# Nanobody replacements against a Streptomyces anti-sigma factor antagonist

The target is an anti-sigma factor antagonist from Streptomyces.

Target sequence: MTEDLHLAVEHTHGSLTVTTVTGEISFRTAPHLRARGLELIGQGHHQLVLDLSDVGFCDSAGLSALIGIWHAAQGAGGTLALAAVPDRLMRVLTLTGLHTVLPAYATVADALAAHQRDTA

Starting nanobody, numbered sequentially along the chain: QVQLQESGGGLVQPGGSLRLSCAASGSIDSFSVIGWYRQDPGKGRELVALIFPGGGTLYAGSVKGRFTISRDNAKNTVYLEMSSLKPEDTAVYYCNALRIPGGLPEYNFWGQGTQVTVSS

The two are predicted to dock like this:
Amino acid sequence: MTEDLHLAVEHTHGSLTVTTVTGEISFRTAPHLRARGLELIGQGHHQLVLDLSDVGFCDSAGLSALIGIWHAAQGAGGTLALAAVPDRLMRVLTLTGLHTVLPAYATVADALAAHQRDTA
Amino acid sequence: QVQLQESGGGLVQPGGSLRLSCAASGSIDSFSVIGWYRQDPGKGRELVALIFPGGGTLYAGSVKGRFTISRDNAKNTVYLEMSSLKPEDTAVYYCNALRIPGGLPEYNFWGQGTQVTVSS
């Protein structure tokens, strides 16, 4: 059942697309996350923010899916950023050093503000 | 229990190439994130490259295009191919294997390090 993970586009601001992720990002749901992220990029949403405020859990397969989406966005000339990252996932990003490569923001508002600065 | 052993370090001239190997004494499962890190005297340990479950890779900006991480599951070994080496690449290089909690026990194993020195 893919209903354990849900993605909903909440906001498009210029080229920036904010997508809410709900559920768990795990081995069982990671293929769905990857497929939905790639679908958004293929539809022209190359500047993605994933709002993770409702994500309870992320494992290695989930992280791999996020990196796959990041690569696809980069290949399309855009980027992937994460917002409202759960403490457990933030610890992993810090331990691996991924926080130096994959932008992570405390809130969606912070991500939007950073994007507007870059495009002004 | 996994033990990691780096090899392949040495002294090279600027512009030279080296291949580092990280051999595991136990199984590294397909859910592990494998990384190369380096520590320069007077600095903290920094991320160089990661390889994720499914084969996705990520590089620090300072090495992108010059270094390649790869994985040979049959040999239970991860490689870092380094080319166009610069004096600022001089460091001790460490291999790391990390499994993120997500229904499986977490682990975080480090090798002993191998010295790379780039000097004319």

All structures and binding effects described here were computed, and none were measured.

## Mutant 1: F52G

F52G caused a large predicted loss of binding. In the starting design, the binder's F52 in CDR2 lay against target L63, S64, I67 and L98, a mostly hydrophobic helical surface. With glycine, the nanobody could not be placed reliably. Removing the ring probably left a central part of the interface unfilled.

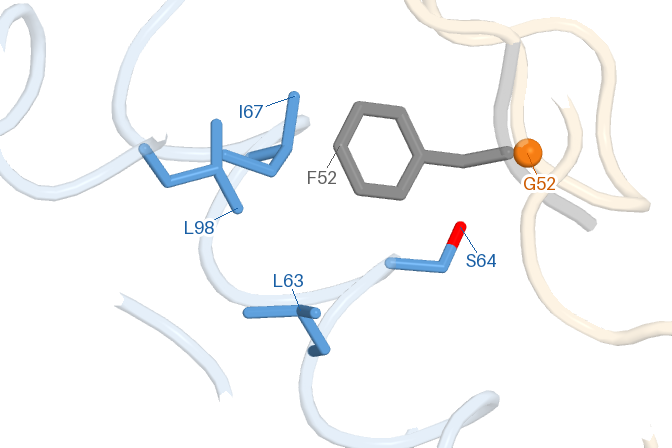
F52G laid onto the earlier pose near target L63, S64, I67 and L98, with the old side chain gray, the new one orange and target residues blue. Only one of the repeated predictions is pictured each time, with dashes for its possible hydrogen bonds; the description keeps to bonds found in a majority of the models.

## Mutant 2: L104E

L104E improved predicted binding. The CDR3 leucine had made no stable contact, whereas glutamate packed against target R88 and formed salt bridges with R88 and R91. The binder's E106 lost its own bridge to R91, but its G102 backbone gained a hydrogen bond to R88, and its P105 settled against target V92 and L95.

An acid suits these arginines, although the gain may also have come from the loop fitting better as a whole. This became the best design so far.

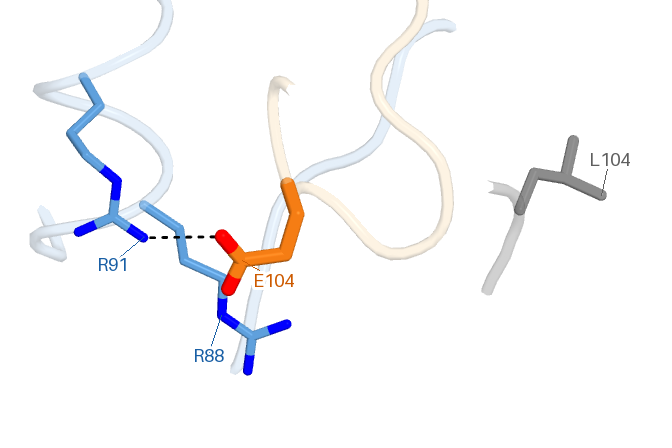
L104E beside target R88 and R91, with the old binder laid onto the new pose.

## Mutant 3: L50Y

L50Y was strongly disfavored by the calculation. The binder's L50, in CDR2, had packed against target L98, and the tyrosine mutant had no dependable pose. A larger, rigid ring tipped with a hydroxyl may have been hard to accommodate at this nonpolar contact.

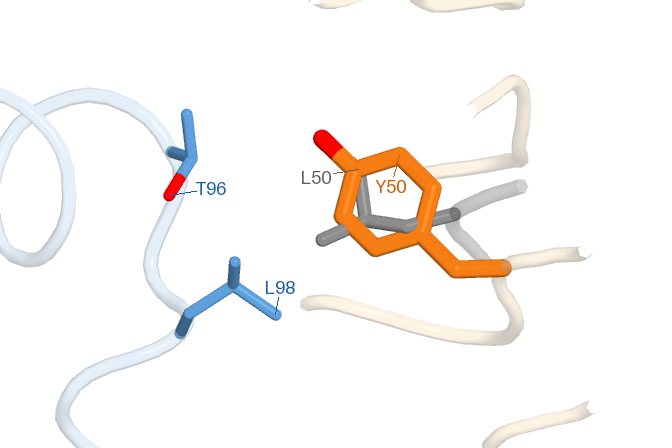
L50Y near target T96 and L98.

## Mutant 4: L50I/F52Y/I100R

Predicted binding was sharply reduced by L50I/F52Y/I100R. The original CDR2 residues had covered the surface around target L63, I67 and L98, while I100 in CDR3 had touched target D59, S60 and V92. No trustworthy pose remained. Altered branching, an added hydroxyl or a new positive charge could each have disturbed the packing, and their effects could not be separated.

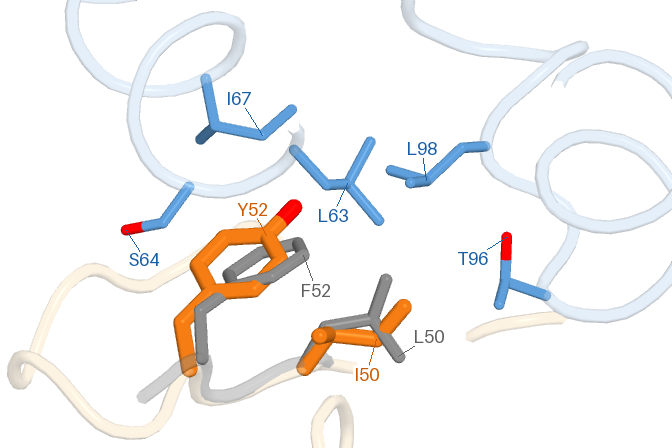
F52Y and L50I laid onto the earlier pose near target L63, S64, I67, T96 and L98.

## Mutant 5: S32D/T57D/G102R

S32D/T57D/G102R left predicted binding essentially unchanged. In CDR1, D32 packed against and hydrogen-bonded to target S60, which serine had only grazed. In CDR2, D57 kept the backbone hydrogen bond to target H71. In CDR3, R102 traded the backbone bond to target R88 for a salt bridge with target E24 and packing against target F57.

Elsewhere, the binder's V33, G55 and P101 gained contacts, but its E104 let go of R88 and its I100 left S60. Gains and losses may have cancelled, and the replacements were not kept.

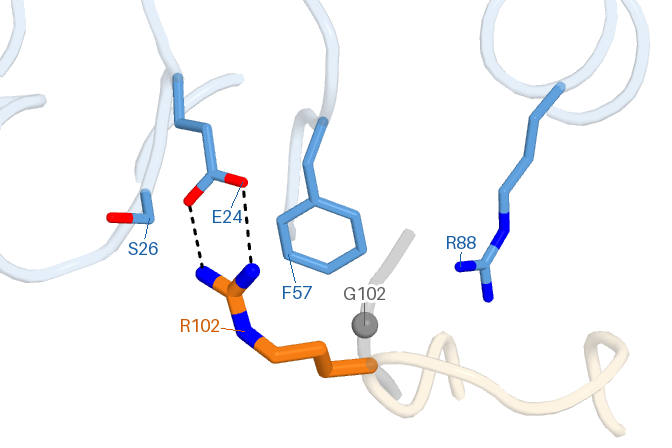
G102R with target E24, S26, F57 and R88.

## Mutant 6: F52S

F52S was predicted to destabilize the complex severely. Serine still touched target S64 but lost the ring's contacts with target L63, I67 and L98. A new hydrogen bond from the binder's T57 to target H71 did not compensate. Together with F52G, this suggested that the position needed a large hydrophobic side chain.

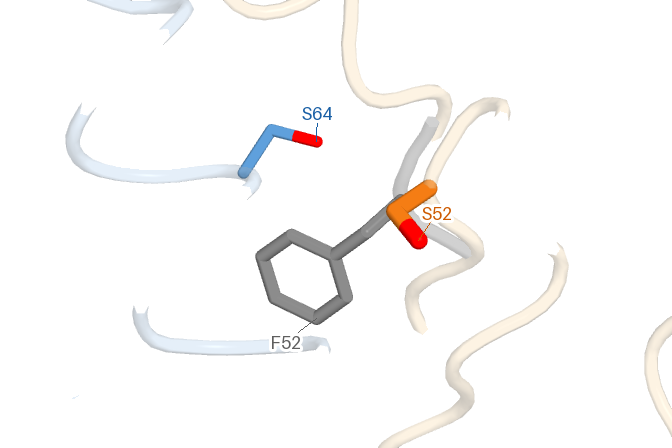
F52S beside target S64, with the old binder laid onto the new pose.

## Mutant 7: I100L

I100L reduced predicted binding. Leucine in this CDR3 position retained the contacts with target S60 and V92 but lost the one with D59. Since the two side chains are similar in size and hydrophobicity, isoleucine's branching near the backbone probably gave the better fit.

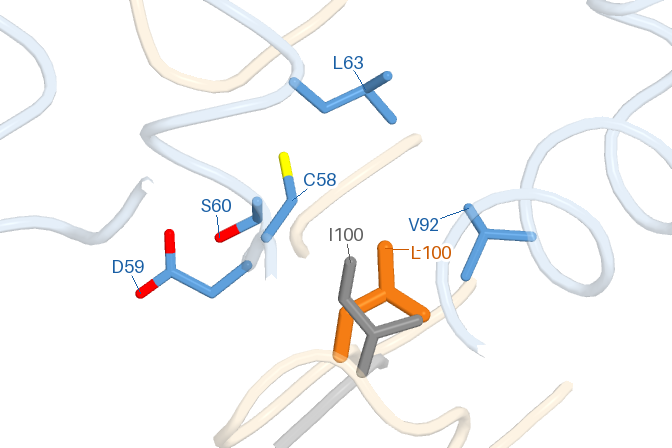
I100L among target C58, D59, S60, L63 and V92.

## Mutant 8: L58D

For L58D, the calculation gave a large loss. The binder's L58, in CDR2, had rested against target I67, W70, L98 and V101, and aspartate left the pose uncertain. A carboxylate on this hydrophobic patch would give up water without finding a charged partner, which likely explains the penalty.

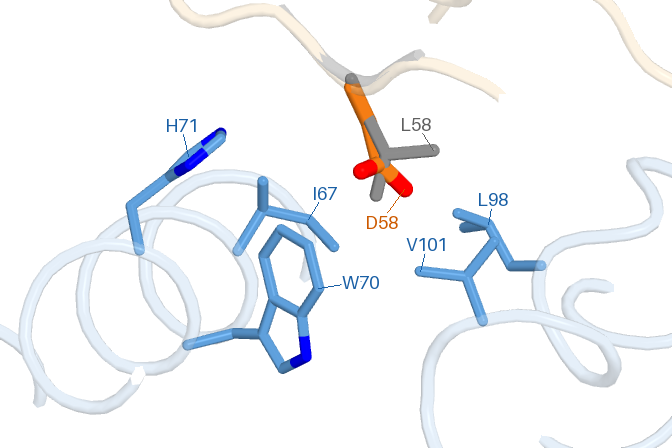
L58D laid onto the earlier pose near target I67, W70, H71, L98 and V101.

## Mutant 9: G54D

G54D was predicted to be beneficial. The CDR2 glycine had no lasting contact, while aspartate formed a salt bridge with target R34 and a hydrogen bond with target S64. The binder's F52 lost contact with target L98, but the new polar pairing apparently outweighed that. Here the acid had suitable partners within reach. G54D joined L104E in the best design so far.

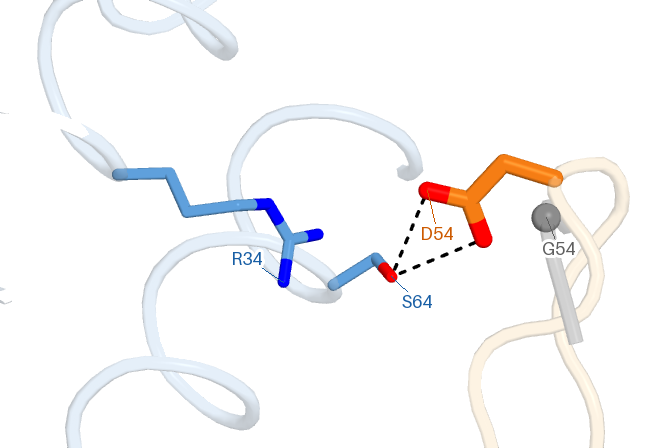
G54D with target R34 and S64.

## Mutant 10: L50K/F52S/P53L

L50K/F52S/P53L was predicted to be highly deleterious. Among these CDR2 residues, L50 had contacted target L98, F52 had covered target L63, S64 and I67, and P53 had brushed target S60. The mutant could not be positioned with confidence. F52S alone had already caused a large predicted loss, so little could be concluded about the lysine or leucine.

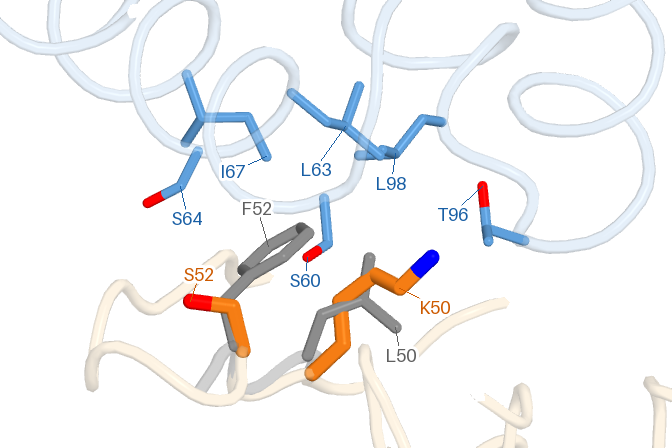
F52S and L50K laid onto the earlier pose near target S60, L63, S64, I67, T96 and L98.

## Mutant 11: P53Y

P53Y was predicted to be neutral. Tyrosine packed against target S60 and A61, where proline had hardly reached S60. The binder's S32 gained a hydrogen bond to S60, and its F52 regained target L98 while losing S64. This part of CDR2 seemed to have room for a ring without profiting from it, and proline stayed.

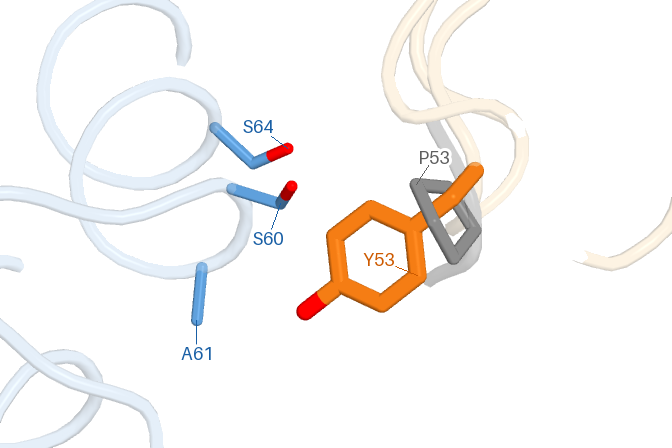
P53Y beside target S60, A61 and S64.

## Mutant 12: T57P

The calculation disfavored T57P. Both threonine and proline made the backbone hydrogen bond to target H71, so the contacts did not explain the loss. Aspartate had been tolerated here in mutant 5, which points tentatively to proline's constraint on the CDR2 backbone.

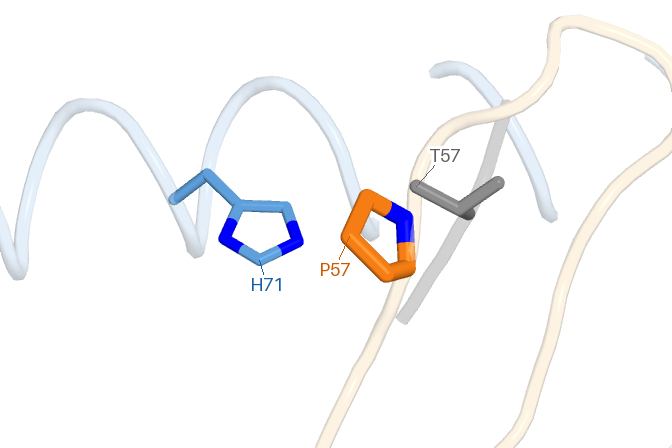
T57P next to target H71.

## Mutant 13: D54N

With D54N, predicted binding was reduced. Asparagine preserved the hydrogen bond to target S64 but not the salt bridge to target R34. Because the amide is nearly the same size as the acid, the comparison suggested that negative charge was the useful feature at this position.

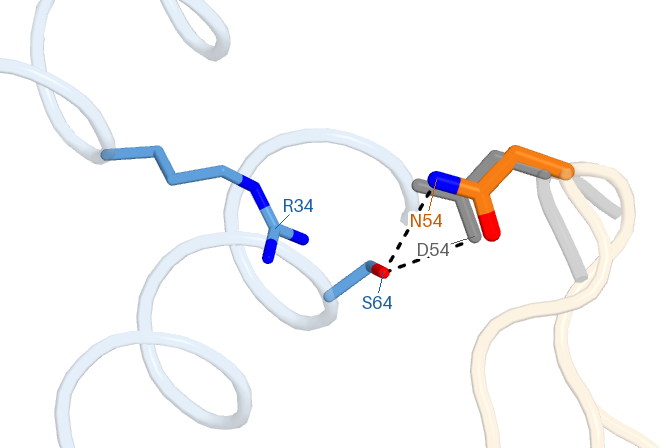
D54N near target R34 and S64.

## Mutant 14: S32D/G56I/P105V

S32D/G56I/P105V gave a predicted gain. D32 again turned a marginal contact with target S60 into packing and a hydrogen bond. In CDR2, I56 packed against target I67, whereas glycine had only skimmed S64. In CDR3, V105 kept proline's contact with target L95 but not with V92, and the binder's I100 also lost V92.

Extra hydrophobic cover on I67 and a polar partner for S60 are plausible contributors. However, none of these replacements was tested alone, and S32D had also appeared in a neutral combination. All three were carried into the best design so far.

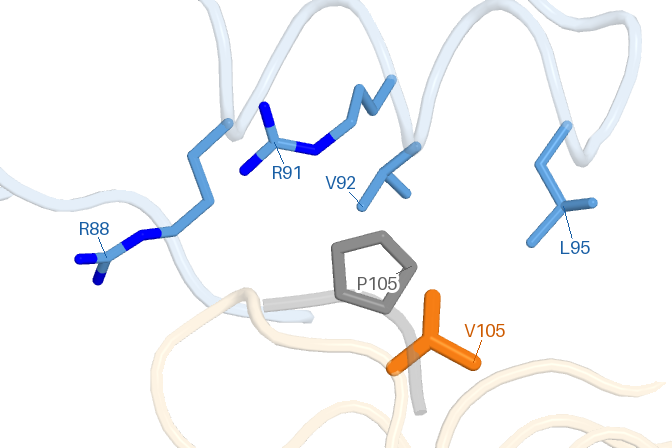
P105V with target R88, R91, V92 and L95.

## Mutant 15: L58A

L58A made no appreciable difference to predicted binding. Leucine had packed against target I67, L98 and V101, while alanine only lightly touched I67 and L98. Set beside L58D, this suggested that avoiding an acid mattered more than filling the space, although the I56 now present may have helped by covering I67. Leucine was retained.

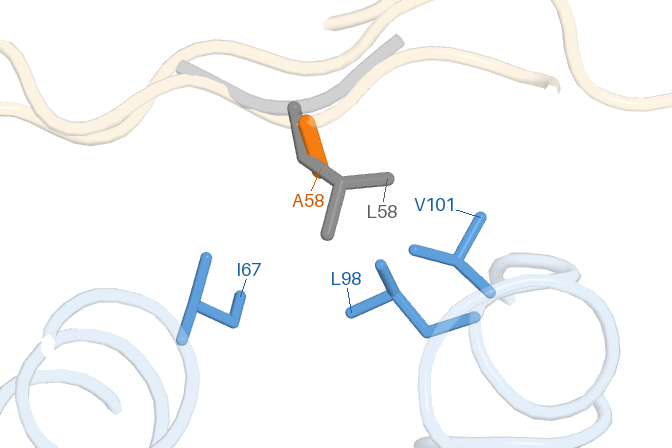
L58A near target I67, L98 and V101.

## Mutant 16: V33I/L58A/L98Y

Predicted binding stayed about level with V33I/L58A/L98Y. In CDR1, I33 just reached target L63 and T96, where valine had no persistent contact. A58 again loosened the packing on the hydrophobic patch. The binder's own L98, in CDR3, had packed against target L95; tyrosine kept that contact, hydrogen-bonded to the L95 backbone and added target T96.

Meanwhile, the binder's F52 lost target I67, and its I100 shifted from target S60 to V92. The contacts were redistributed with no evident advantage, and the mutant was set aside.

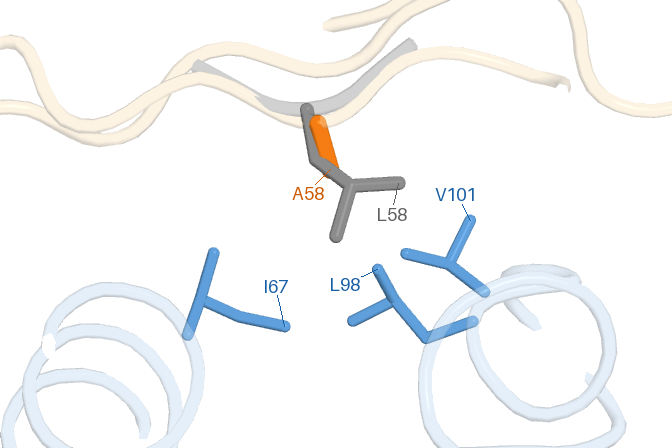
L58A, as part of the triple mutant, near target I67, L98 and V101.

## Mutant 17: L50F

L50F was predicted to destabilize the complex. Phenylalanine kept the contact with target L98 and added T96, but the binder's L98 lost its packing against target L95. The ring may have crowded the interface enough to disturb CDR3. Both aromatic replacements at position 50 were thus disfavored, with the larger predicted loss coming from tyrosine in an earlier design.

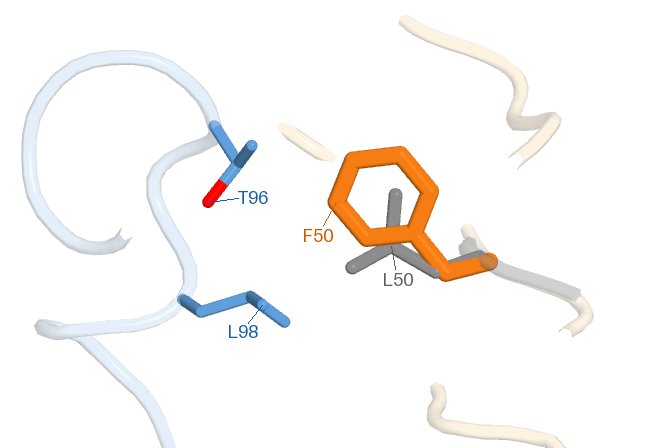
L50F against target T96 and L98.

## Mutant 18: E104A

E104A was about neutral in the calculation. By this stage, glutamate's salt bridge was with target R88 alone, and alanine lost it while still packing against that arginine. The charge therefore seemed dispensable in this design. The earlier predicted gain from L104E may have owed something to removing leucine, or later replacements may have made the bridge less important. Glutamate was kept.

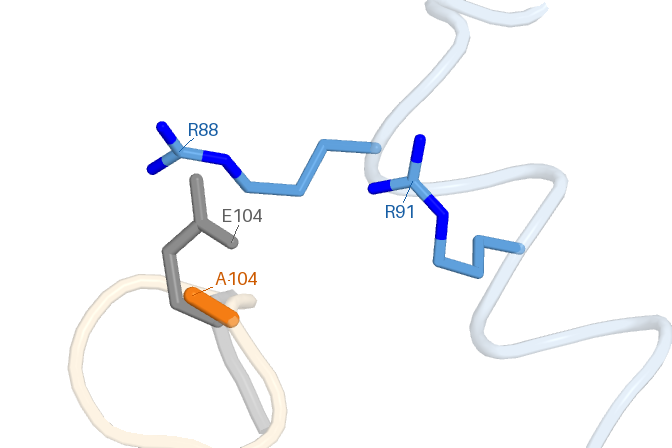
E104A beside target R88 and R91.

## Mutant 19: S30G/L98Y/N108A

S30G/L98Y/N108A produced a predicted loss. Position 30 in CDR1 had no regular contact before or after. The binder's Y98 hydrogen-bonded to the backbone of target L95 and packed against T96, but lost leucine's packing on L95. In the same loop, A108 gave up asparagine's faint contact with L95.

The binder's I100 and V105 gained target V92, while I100 lost S60 and G102 lost its backbone bond to target R88. A less favorable CDR3 arrangement is possible, but L98Y had also occurred in a neutral mutant, and no single replacement could be blamed.

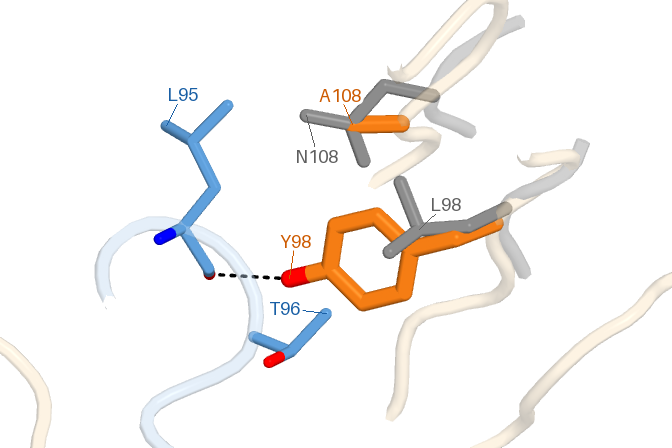
L98Y and N108A near target L95 and T96.

## The final design and what the target wants

The best design overall was mutant 14, which carried S32D/G54D/G56I/L104E/P105V. Its predicted binding was greatly improved over the start, and its interface was modelled with confidence.

Final sequence: QVQLQESGGGLVQPGGSLRLSCAASGSIDSFDVIGWYRQDPGKGRELVALIFPDGITLYAGSVKGRFTISRDNAKNTVYLEMSSLKPEDTAVYYCNALRIPGGEVEYNFWGQGTQVTVSS

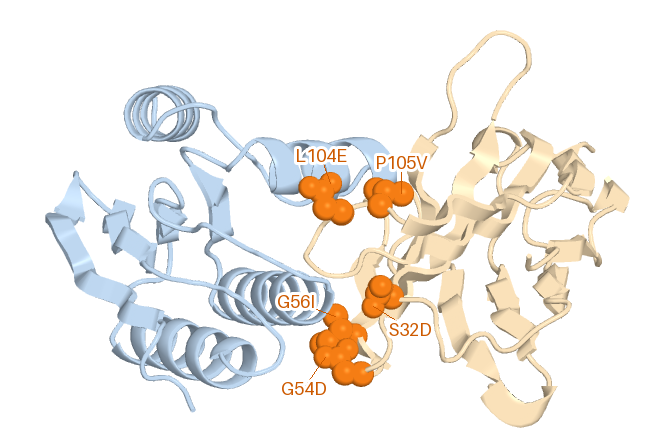
The final complex, with the target pale blue, the binder pale orange and the side chains that differ from the start as orange spheres.

The predictions favored a well-fitted hydrophobic core. On the binder, that meant a large ring at F52 against target L63, S64 and I67, leucine at 50 against target L98, and isoleucine at 100 beside target S60. Position 58 accepted leucine or alanine. The framework residues Y37 and L47 contacted target T96 and G97 but were never varied.

Around that core, the calculation favored aspartate at binder position 54, near target R34 and S64, although only the S64 hydrogen bond persisted in the final model. Position 104, facing target R88, did about equally well with glutamate or alanine. The binder's D32, I56 and V105, contacting target S60, I67 and L95 respectively, were supported only as a group.

The predictions argued against small residues at binder position 52, aromatic rings at 50, an acid at 58, proline at 57, and even the conservative D54N and I100L. Extra contacts alone were often not enough: the favored designs kept the nonpolar core intact and placed their new acids beside polar or positively charged target residues.